The starting design was a nanobody of 119 residues, modelled against an aminoglycoside phosphotransferase from Pseudomonadota. Nothing was measured: the structures and all effects on binding were computed predictions.

Target sequence: MAEWPRGWWPIENLDHRRAFREELEAEVGAGHLLKGMALDAIARRDGSDDYLFAAEDGRVAEVRLTFGNHPERPPWPEAVLYESLEAWRRSRRGDMQN

Starting nanobody: QVQLVESGGGLVQAGGSLRLSCGASGTSVRFRGAGWYRQASGKQRELVASILSSGTLLYADSVKGRFTISRDNAKNTVYLQMNSLKPEDTAVYYCKASVRLRGKPAQYWGQGTQVTVSS

The predicted pose of the binder on its target:
């Protein structure tokens, strides 16, 4: 079972995962670092619009969604791409001691 | 700045109903998406219901079929109709809204309103 950092909650409801994936796809415009990536919503941060998305190749993206349901101009949606879930967990090392 | 104001909380017996409202004060901004979260004592805040700017409605499994989120765009107000309330629904309920302010996306939270369901 995956251990989540403090404040992060897994998204297990498939309809929720689809809805957040579709919102990300709507926001990602030309030139965005996530453009063309197939991503699935796997976690959300309590108290914010921060979400974690996973790619089939093992990379993950932490994204602050805008919920505009339209292409955004840089820098939105703000995103940080990690090489793996474990790399993302390392960036959250202080939060893993819930 | 935008201030969200919740109302409609209170004490109710199990099986009863409450309707929560959330609106912005101070300025007239259009909500892009909105949702209700709740935090029971000693627990993490959880999503209860959300209405996305696409119109998609999301519900936590624990409230599906009992709670209904809706919005009135003319009043810029979001509602949570809570029916068949159970003691486990007891929590502080927070409104969250996503907006665009001066070209920037921003998110705001209300101060919360207490809902207490007695058995």
């Amino acid at each position: 079972m995956a251990e989540w950092p403090r404040g992060w909650w897994p998204i297990e409801n498939l309809d929720h995962r689809r809805a957040f994936r579709e919102e990300l796809e709507a926001e990602v415009g030309a030139g965005h670092l996530l453009k063309g990536m197939a991503l699935d919503a796997i976690a959300r941060r309590d108290g914010s619009d921060d979400y974690l998305f996973a790619a089939e190749d093992g990379r993950v993206a932490e994204v602050r969604l805008t919920f505009g349901n339209h292409p955004e101009r840089p820098p939105w949606p703000e995103a940080v791409l990690y090489e793996s879930l474990e790399a993302w967990r390392r960036s959250r090392r202080g939060d893993m001691q819930n | 700045q935008v201030q969200l104001v919740e109302s409609g909380g209170g004490l109710v017996q199990a099986g009863g109903s409450l309707r929560l409202s959330c609106g912005a004060s101070g300025t007239s901004v259009r909500f892009r998406g909105a949702g209700w979260y709740r935090q029971a004592s000693g627990k993490q805040r959880e999503l209860v219901a959300s209405i996305l700017s696409s119109g998609t409605l999301l519900y936590a499994d624990s409230v599906k079929g009992r709670f209904t989120i809706s919005r009135d765009n003319a009043k810029n107000t979001v509602y949570l109709q809570m029916n068949s309330l159970k003691p486990e629904d007891t929590a502080v309920y927070y409104c969250k809204a996503s907006v665009r302010l001066r070209g920037k996306p921003a998110q705001y939270w209300g101060q919360g309103t207490q809902v207490t369901v007695s058995s």

Residues are numbered sequentially along each chain, not by an antibody scheme. In the binder's CDR2, L58 lay against target helix residues H16, A19 and F20, while L52 and S53 met the target loop at F67. R32 of CDR1 reached target H70 and E72. In CDR3, K96, S98 and Q107 gathered around target D49, R100 paired with target E72, and K104 and P105 rested on target W76. The framework also took part, with Q44, D61 and W109 contacting target W9, N13 and G47, respectively.

Each mutant was made from, and compared with, the best design so far, called the incumbent.

## Mutant 1: L58I

L58I, in CDR2, was predicted to be deleterious. The leucine had packed against target H16, A19 and F20, but the mutant could not be placed on the target with confidence, so its contacts were unknown. Isoleucine has the same size as leucine and branches closer to the backbone, which suggested that shape mattered on this helix. The starting design remained the incumbent.

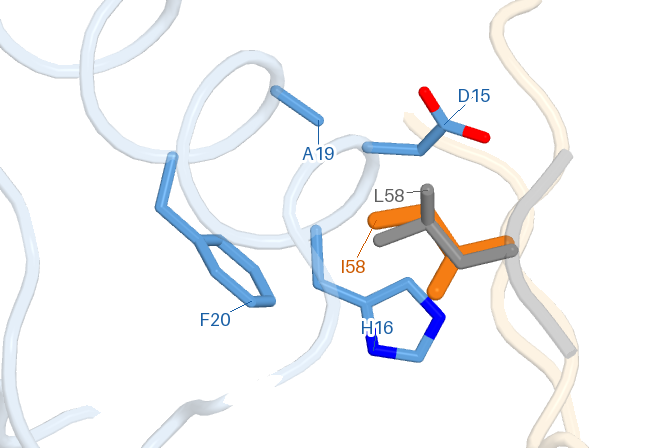
Binder change L58I beside target D15, H16, A19 and F20, with the old side chain gray, the new one orange and target residues blue. These views use one predicted model apiece and draw its polar contacts as dashes; the description keeps to bonds found in a majority of the models.

## Mutant 2: L52F+L58V

The CDR2 pair L52F+L58V was predicted to be deleterious. Phenylalanine at 52 kept the leucine's contact with target F67 and added A19, F20 and E23. Valine at 58, however, held only target H16 and gave up A19 and F20. That loss may have outweighed the new packing, although the two effects could not be separated. Neither change was kept.

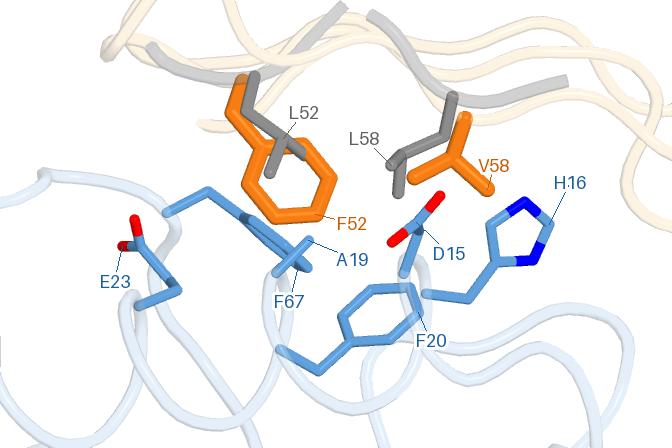
Binder changes L52F+L58V with target H16, A19, F20, E23 and F67.

## Mutant 3: R32Q

For R32Q, in CDR1, the predicted effect was beneficial. Arginine had formed a hydrogen bond to target H70 and a salt bridge with E72. The shorter, uncharged glutamine instead bonded to the backbone of target T66 and packed against F67 and G68. Binder Q107 also gained a hydrogen bond to the backbone of target D49. A close fit against the loop may have been worth more than a charge pair competing with water. This mutant became the incumbent.

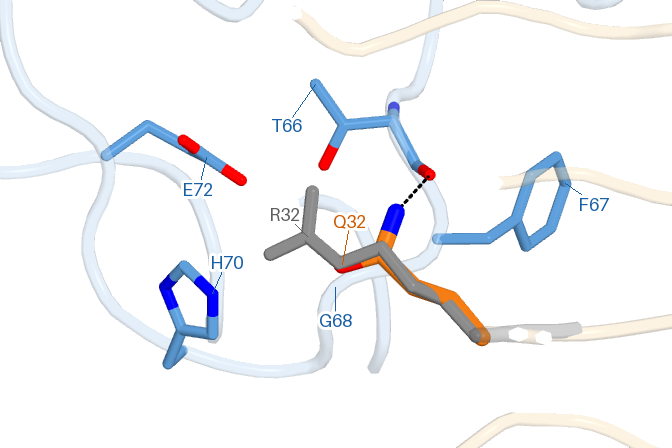
Binder change R32Q near target T66, F67, G68, H70 and E72.

## Mutant 4: L58F+Q107S

Combining changes in CDR2 and CDR3, L58F+Q107S was predicted to be strongly deleterious. Binder L58 had fitted the target helix, while Q107 had bonded to the backbone of target G47 and D49 and lain against S48 and D49. No reliable arrangement of the mutant complex emerged. A rigid ring might have crowded the helix, and serine might have fallen short of the loop, but neither could be singled out. The incumbent stood.

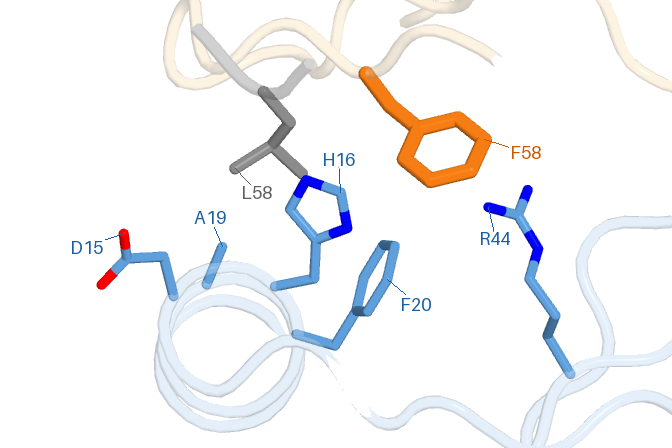
The binder's L58F change with target D15, H16, A19, F20 and R44.

## Mutant 5: S54A

S54A was predicted to be deleterious and was dropped. Serine and alanine at this CDR2 position both only grazed target N69, and the neighbouring binder S53 even regained a hydrogen bond to the backbone of target F67. The contacts did not explain the cost of removing the hydroxyl.

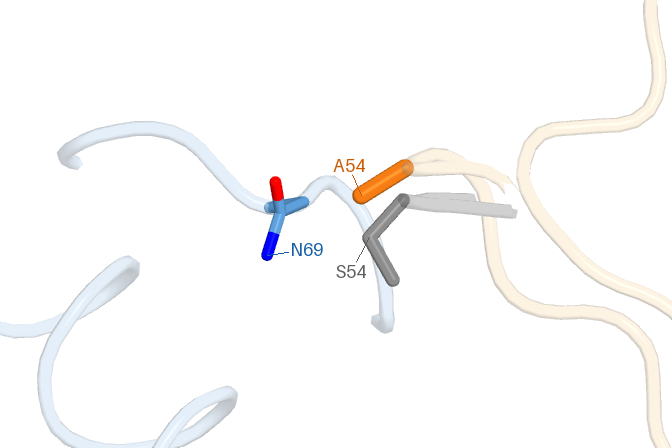
Binder change S54A next to target N69.

## Mutant 6: S53K

One position earlier, S53K was predicted to be beneficial. In the incumbent, the serine had made only glancing contact with target F67, G68 and N69. Lysine lay along G68 and N69 and formed a hydrogen bond to the G68 backbone. Its long chain and terminal amine apparently supplied reach that serine lacked, enough to offset the loss of the bond from binder Q32 to target T66. The incumbent now carried R32Q+S53K.

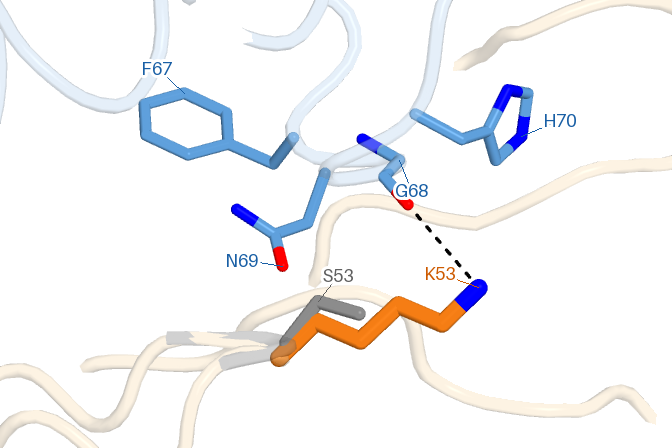
Binder change S53K alongside target F67, G68, N69 and H70.

## Mutant 7: P105S

The prediction for P105S, in CDR3, was strongly deleterious. Proline had rested against target T66 and W76, whereas the serine mutant had no dependable placement. A proline ring both restrains the backbone and offers a nonpolar surface to aromatic side chains, and losing either property could have accounted for the result. Proline was retained.

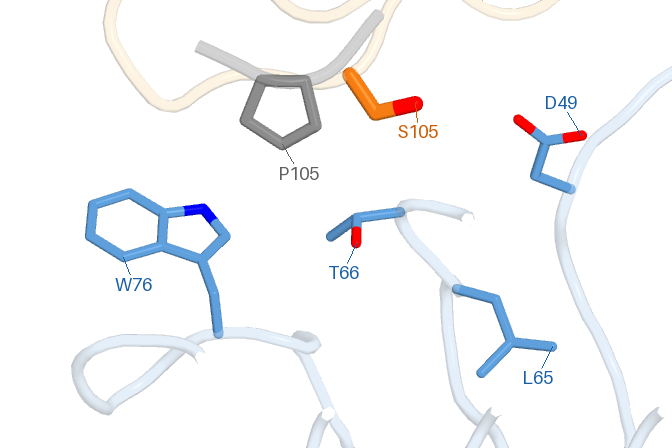
Binder change P105S with target D49, L65, T66 and W76.

## Mutant 8: L52F+Q107S

Together, L52F+Q107S were predicted to be beneficial. Where binder L52 had touched only target F67, phenylalanine spanned from that loop residue to A19, F20 and E23 on the helix. Serine at 107 replaced glutamine's packing and backbone bonds with a hydrogen bond to target D49. The broader aromatic contact was a plausible source of the gain, but neither change was tested alone.

Each had earlier accompanied a substitution of binder L58, which now looked the likelier cause of those setbacks. Both entered the incumbent, giving R32Q+L52F+S53K+Q107S.

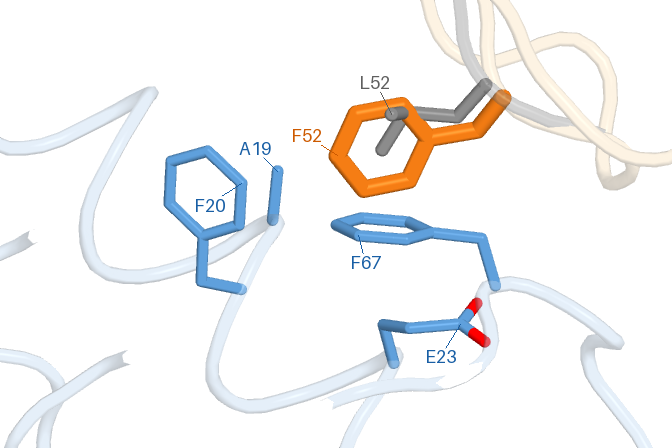
The binder's L52F change among target A19, F20, E23 and F67.

## Mutant 9: K53Y

K53Y was predicted to be deleterious. Tyrosine still packed against target N69 but lost both the packing and the backbone hydrogen bond at G68. Binder Q32 recovered its bond to target T66, evidently without making up the difference. The rigid ring probably followed this loop less well than the flexible lysine, which stayed.

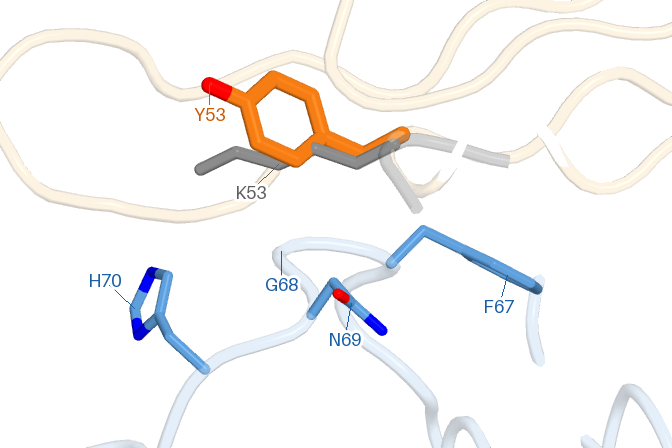
Binder change K53Y beside target F67, G68, N69 and H70.

## Mutant 10: F52I

A strongly deleterious effect was predicted for F52I. Isoleucine kept the contact with target F67 but no longer reached A19, F20 or E23, and binder S107 lost its hydrogen bond to target D49. Hydrophobic character alone thus seemed insufficient at 52, where the larger, flat ring could touch helix and loop at once. The incumbent kept its phenylalanine.

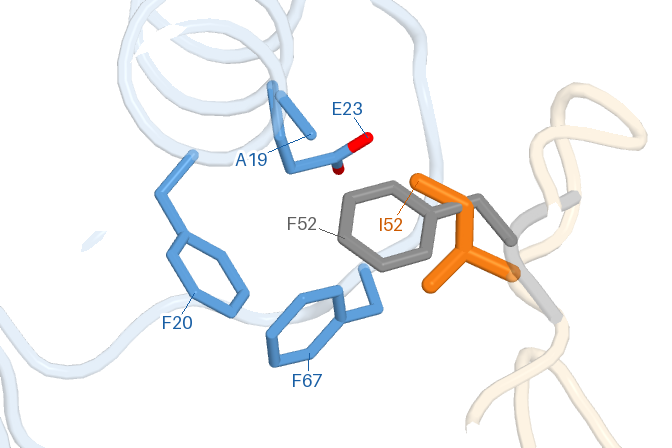
Binder change F52I with target A19, F20, E23 and F67.

## Mutant 11: K53I+K96Y

Replacing two lysines, K53I+K96Y was predicted to be strongly deleterious. Isoleucine at 53 merely brushed the target loop to which lysine had bonded, and tyrosine at 96 exchanged a salt bridge with target D49 for a marginal contact. Binder R45, F52 and S107 also lost their respective interactions with target D46, E23 and D49, although binder Q32 regained its bond to target T66. Removing a positive charge near two aspartates was a likely cost, but its share was unknown. The pair was discarded.

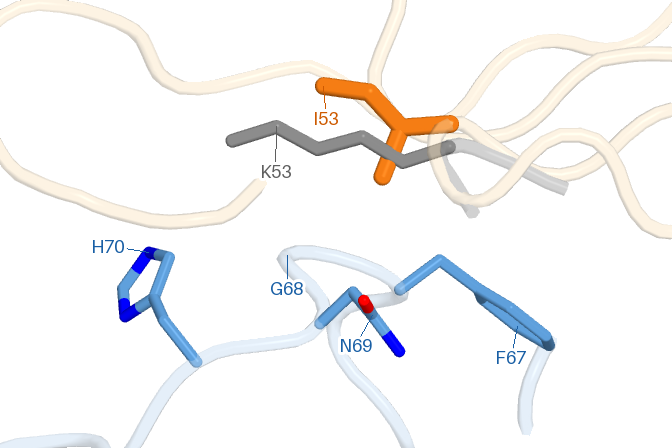
The binder's K53I change near target F67, G68, N69 and H70.

## Mutant 12: Y59F

Y59F, in CDR2, was predicted to be neutral. Both residues formed a hydrogen bond to target H16 through their own backbone, which presumably explained why the tyrosine hydroxyl was dispensable. With no gain, the incumbent was unchanged.

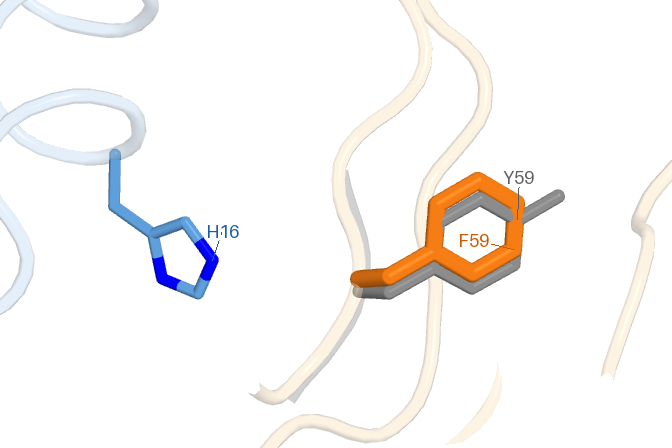
Binder change Y59F next to target H16.

## Mutant 13: S107Y

The predicted effect of S107Y was neutral. Serine's hydrogen bond to target D49 gave way to tyrosine packing against S48 and D49, and binder K96 gained a bond to the backbone of target S48. The exchange appeared roughly even and indicated room for a large side chain at 107. Serine remained in the incumbent.

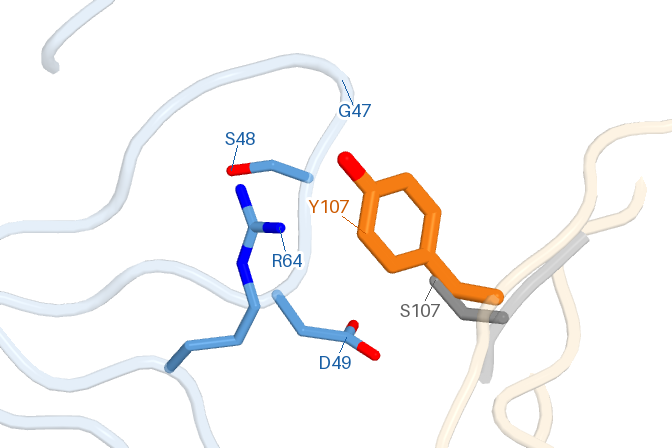
Binder change S107Y with target G47, S48, D49 and R64.

## Mutant 14: F52L+K53R

F52L+K53R was predicted to be deleterious and was not carried forward. Arginine reproduced lysine's contacts, bonding to the backbone of target G68 and lying along G68 and N69. Leucine at 52 withdrew from target A19, F20 and E23 and touched only F67. The lost helix packing echoed F52I and was the more likely explanation, though a cost from arginine could not be excluded.

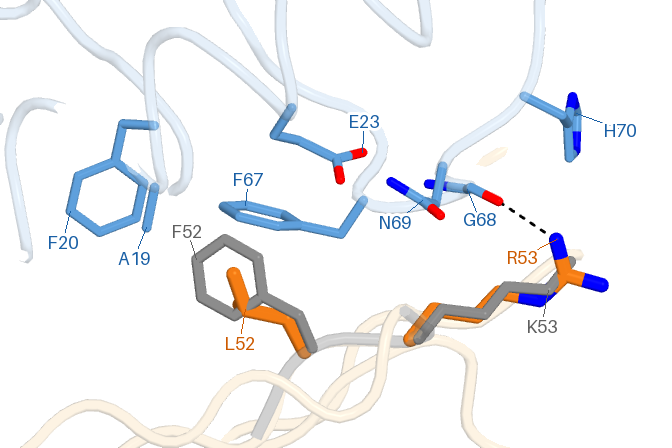
Binder changes F52L+K53R with target A19, F20, E23, F67, G68 and N69.

## Mutant 15: P105I

In CDR3, P105I was predicted to be strongly deleterious. Isoleucine packed against target T66 and W76, as proline had, but binder K104 lost contact with target W76 and binder K53 lost its bond to target G68. Since a small polar residue and a larger nonpolar one had both fared badly, proline's contribution probably included shaping CDR3. It was again retained.

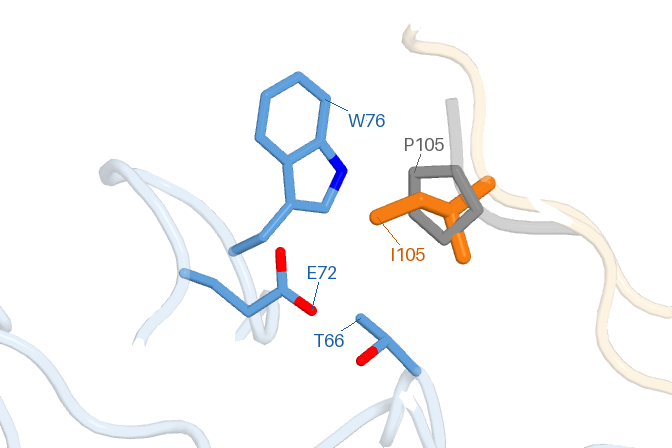
Binder change P105I near target T66, E72 and W76.

## Mutant 16: S98A

For S98A, also in CDR3, the prediction was neutral. The incumbent's serine packed against target F67, and alanine did the same. The beta carbon common to both seemed sufficient, with little owed to the hydroxyl in this background. The change was not adopted.

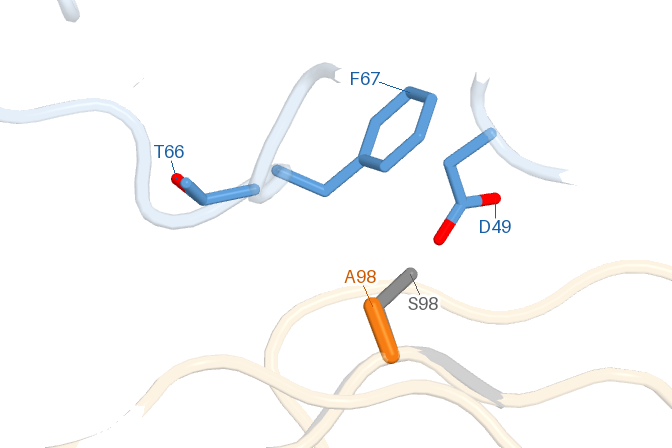
Binder change S98A beside target D49, T66 and F67.

## Mutant 17: S98G

S98G was predicted to be strongly deleterious. Glycine lost the packing against target F67 and made no lasting contact in its place. Binder R45 also lost its salt bridge with target D46, while binder K96 gained a bond to the backbone of target S48. Comparison with alanine pointed to the beta carbon, which may both have filled space beside F67 and limited backbone flexibility. Serine stayed.

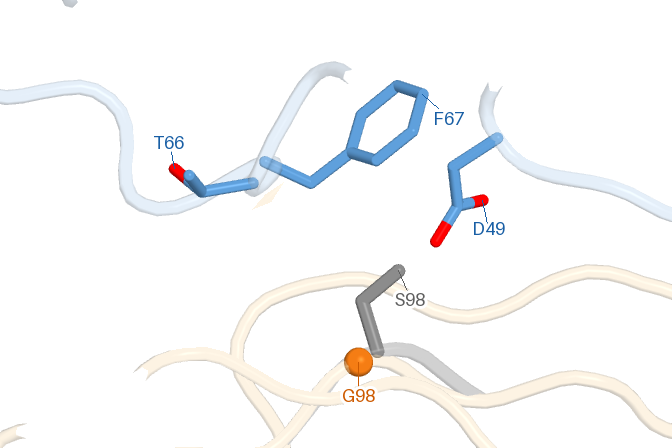
Binder change S98G with target D49, T66 and F67.

## Mutant 18: F52Q+P105M

The double change F52Q+P105M was predicted to be strongly deleterious. It put a polar amide where phenylalanine had joined the target helix to F67, and a flexible chain where proline had met target T66 and W76. The modelled complex was too uncertain for new contacts to be read. Single substitutions at both positions had already been costly, so either change could have contributed. The incumbent held.

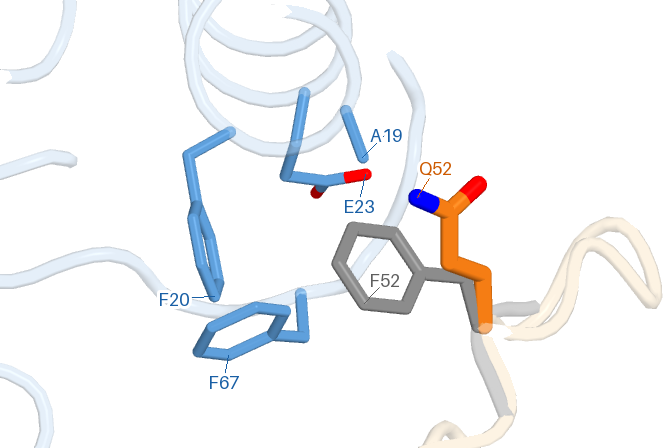
The binder's F52Q change, with the mutant laid onto the incumbent's pose, beside target A19, F20, E23 and F67.

## Mutant 19: G33E+S107L

Pairing changes in CDR1 and CDR3, G33E+S107L was predicted to be beneficial. Glycine at 33 had scarcely reached target F67, whereas glutamate packed against it, though this brought a negative charge close to target D49. Leucine at 107 traded serine's hydrogen bond for packing against target S48 and D49, and binder F52 lost contact with target E23. The added packing may have outweighed the charge repulsion, but neither change could be credited separately. Both joined the incumbent.

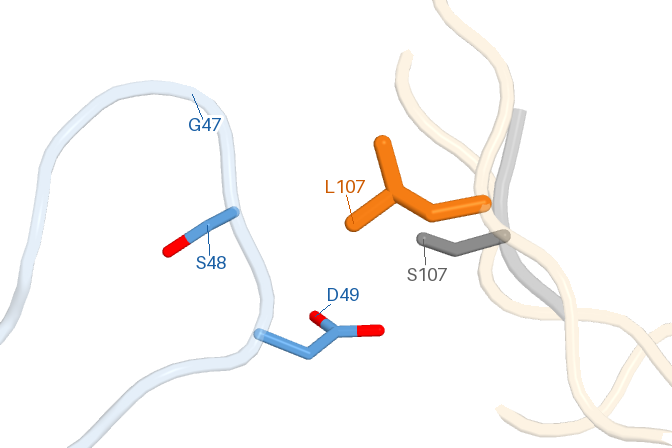
The binder's S107L change beside target G47, S48 and D49.

## The resulting design and its interface

The best design overall was mutant 19, which carried R32Q+G33E+L52F+S53K+Q107L relative to the start. It was predicted to be far better than the starting nanobody, and its interface was modelled with confidence.

Final nanobody: QVQLVESGGGLVQAGGSLRLSCGASGTSVRFQEAGWYRQASGKQRELVASIFKSGTLLYADSVKGRFTISRDNAKNTVYLQMNSLKPEDTAVYYCKASVRLRGKPALYWGQGTQVTVSS

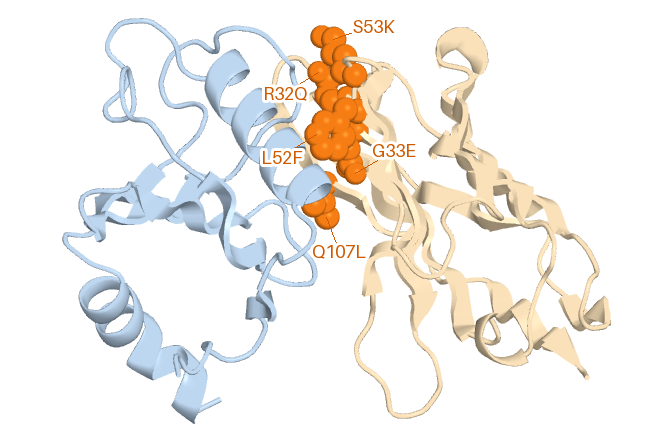
The whole final complex, with the target pale blue, the binder pale orange and the side chains that differ from the start shown as orange spheres.

The predictions favored a binder that surrounded target F67 and covered the adjacent helix. This called for phenylalanine at binder position 52, reaching target A19, F20 and F67, and leucine at 58, against target H16, A19 and F20. Around F67, glutamine was preferred to arginine at binder position 32, and either serine or alanine served at 98. Binder E33 added packing there, but its own value beside target D49 remained uncertain. At 53, the long, flexible lysine was favored, donating a hydrogen bond to the backbone of target G68.

In CDR3, the predictions favored proline at 105, against target T66 and W76. The best design also kept the positive charges of binder K96, R45 and R100 opposite target D49, D46 and E72, although none was tested alone. Binder position 107 appeared tolerant of varied side chains, and 59, which bonded through its backbone, accepted either tyrosine or phenylalanine.

The changes to avoid, by these predictions, were replacing binder L58 or P105, removing the aromatic ring at 52, and placing tyrosine at 53, alanine at 54 or glycine at 98. Giving up the lysines at 53 and 96 together was also strongly disfavored.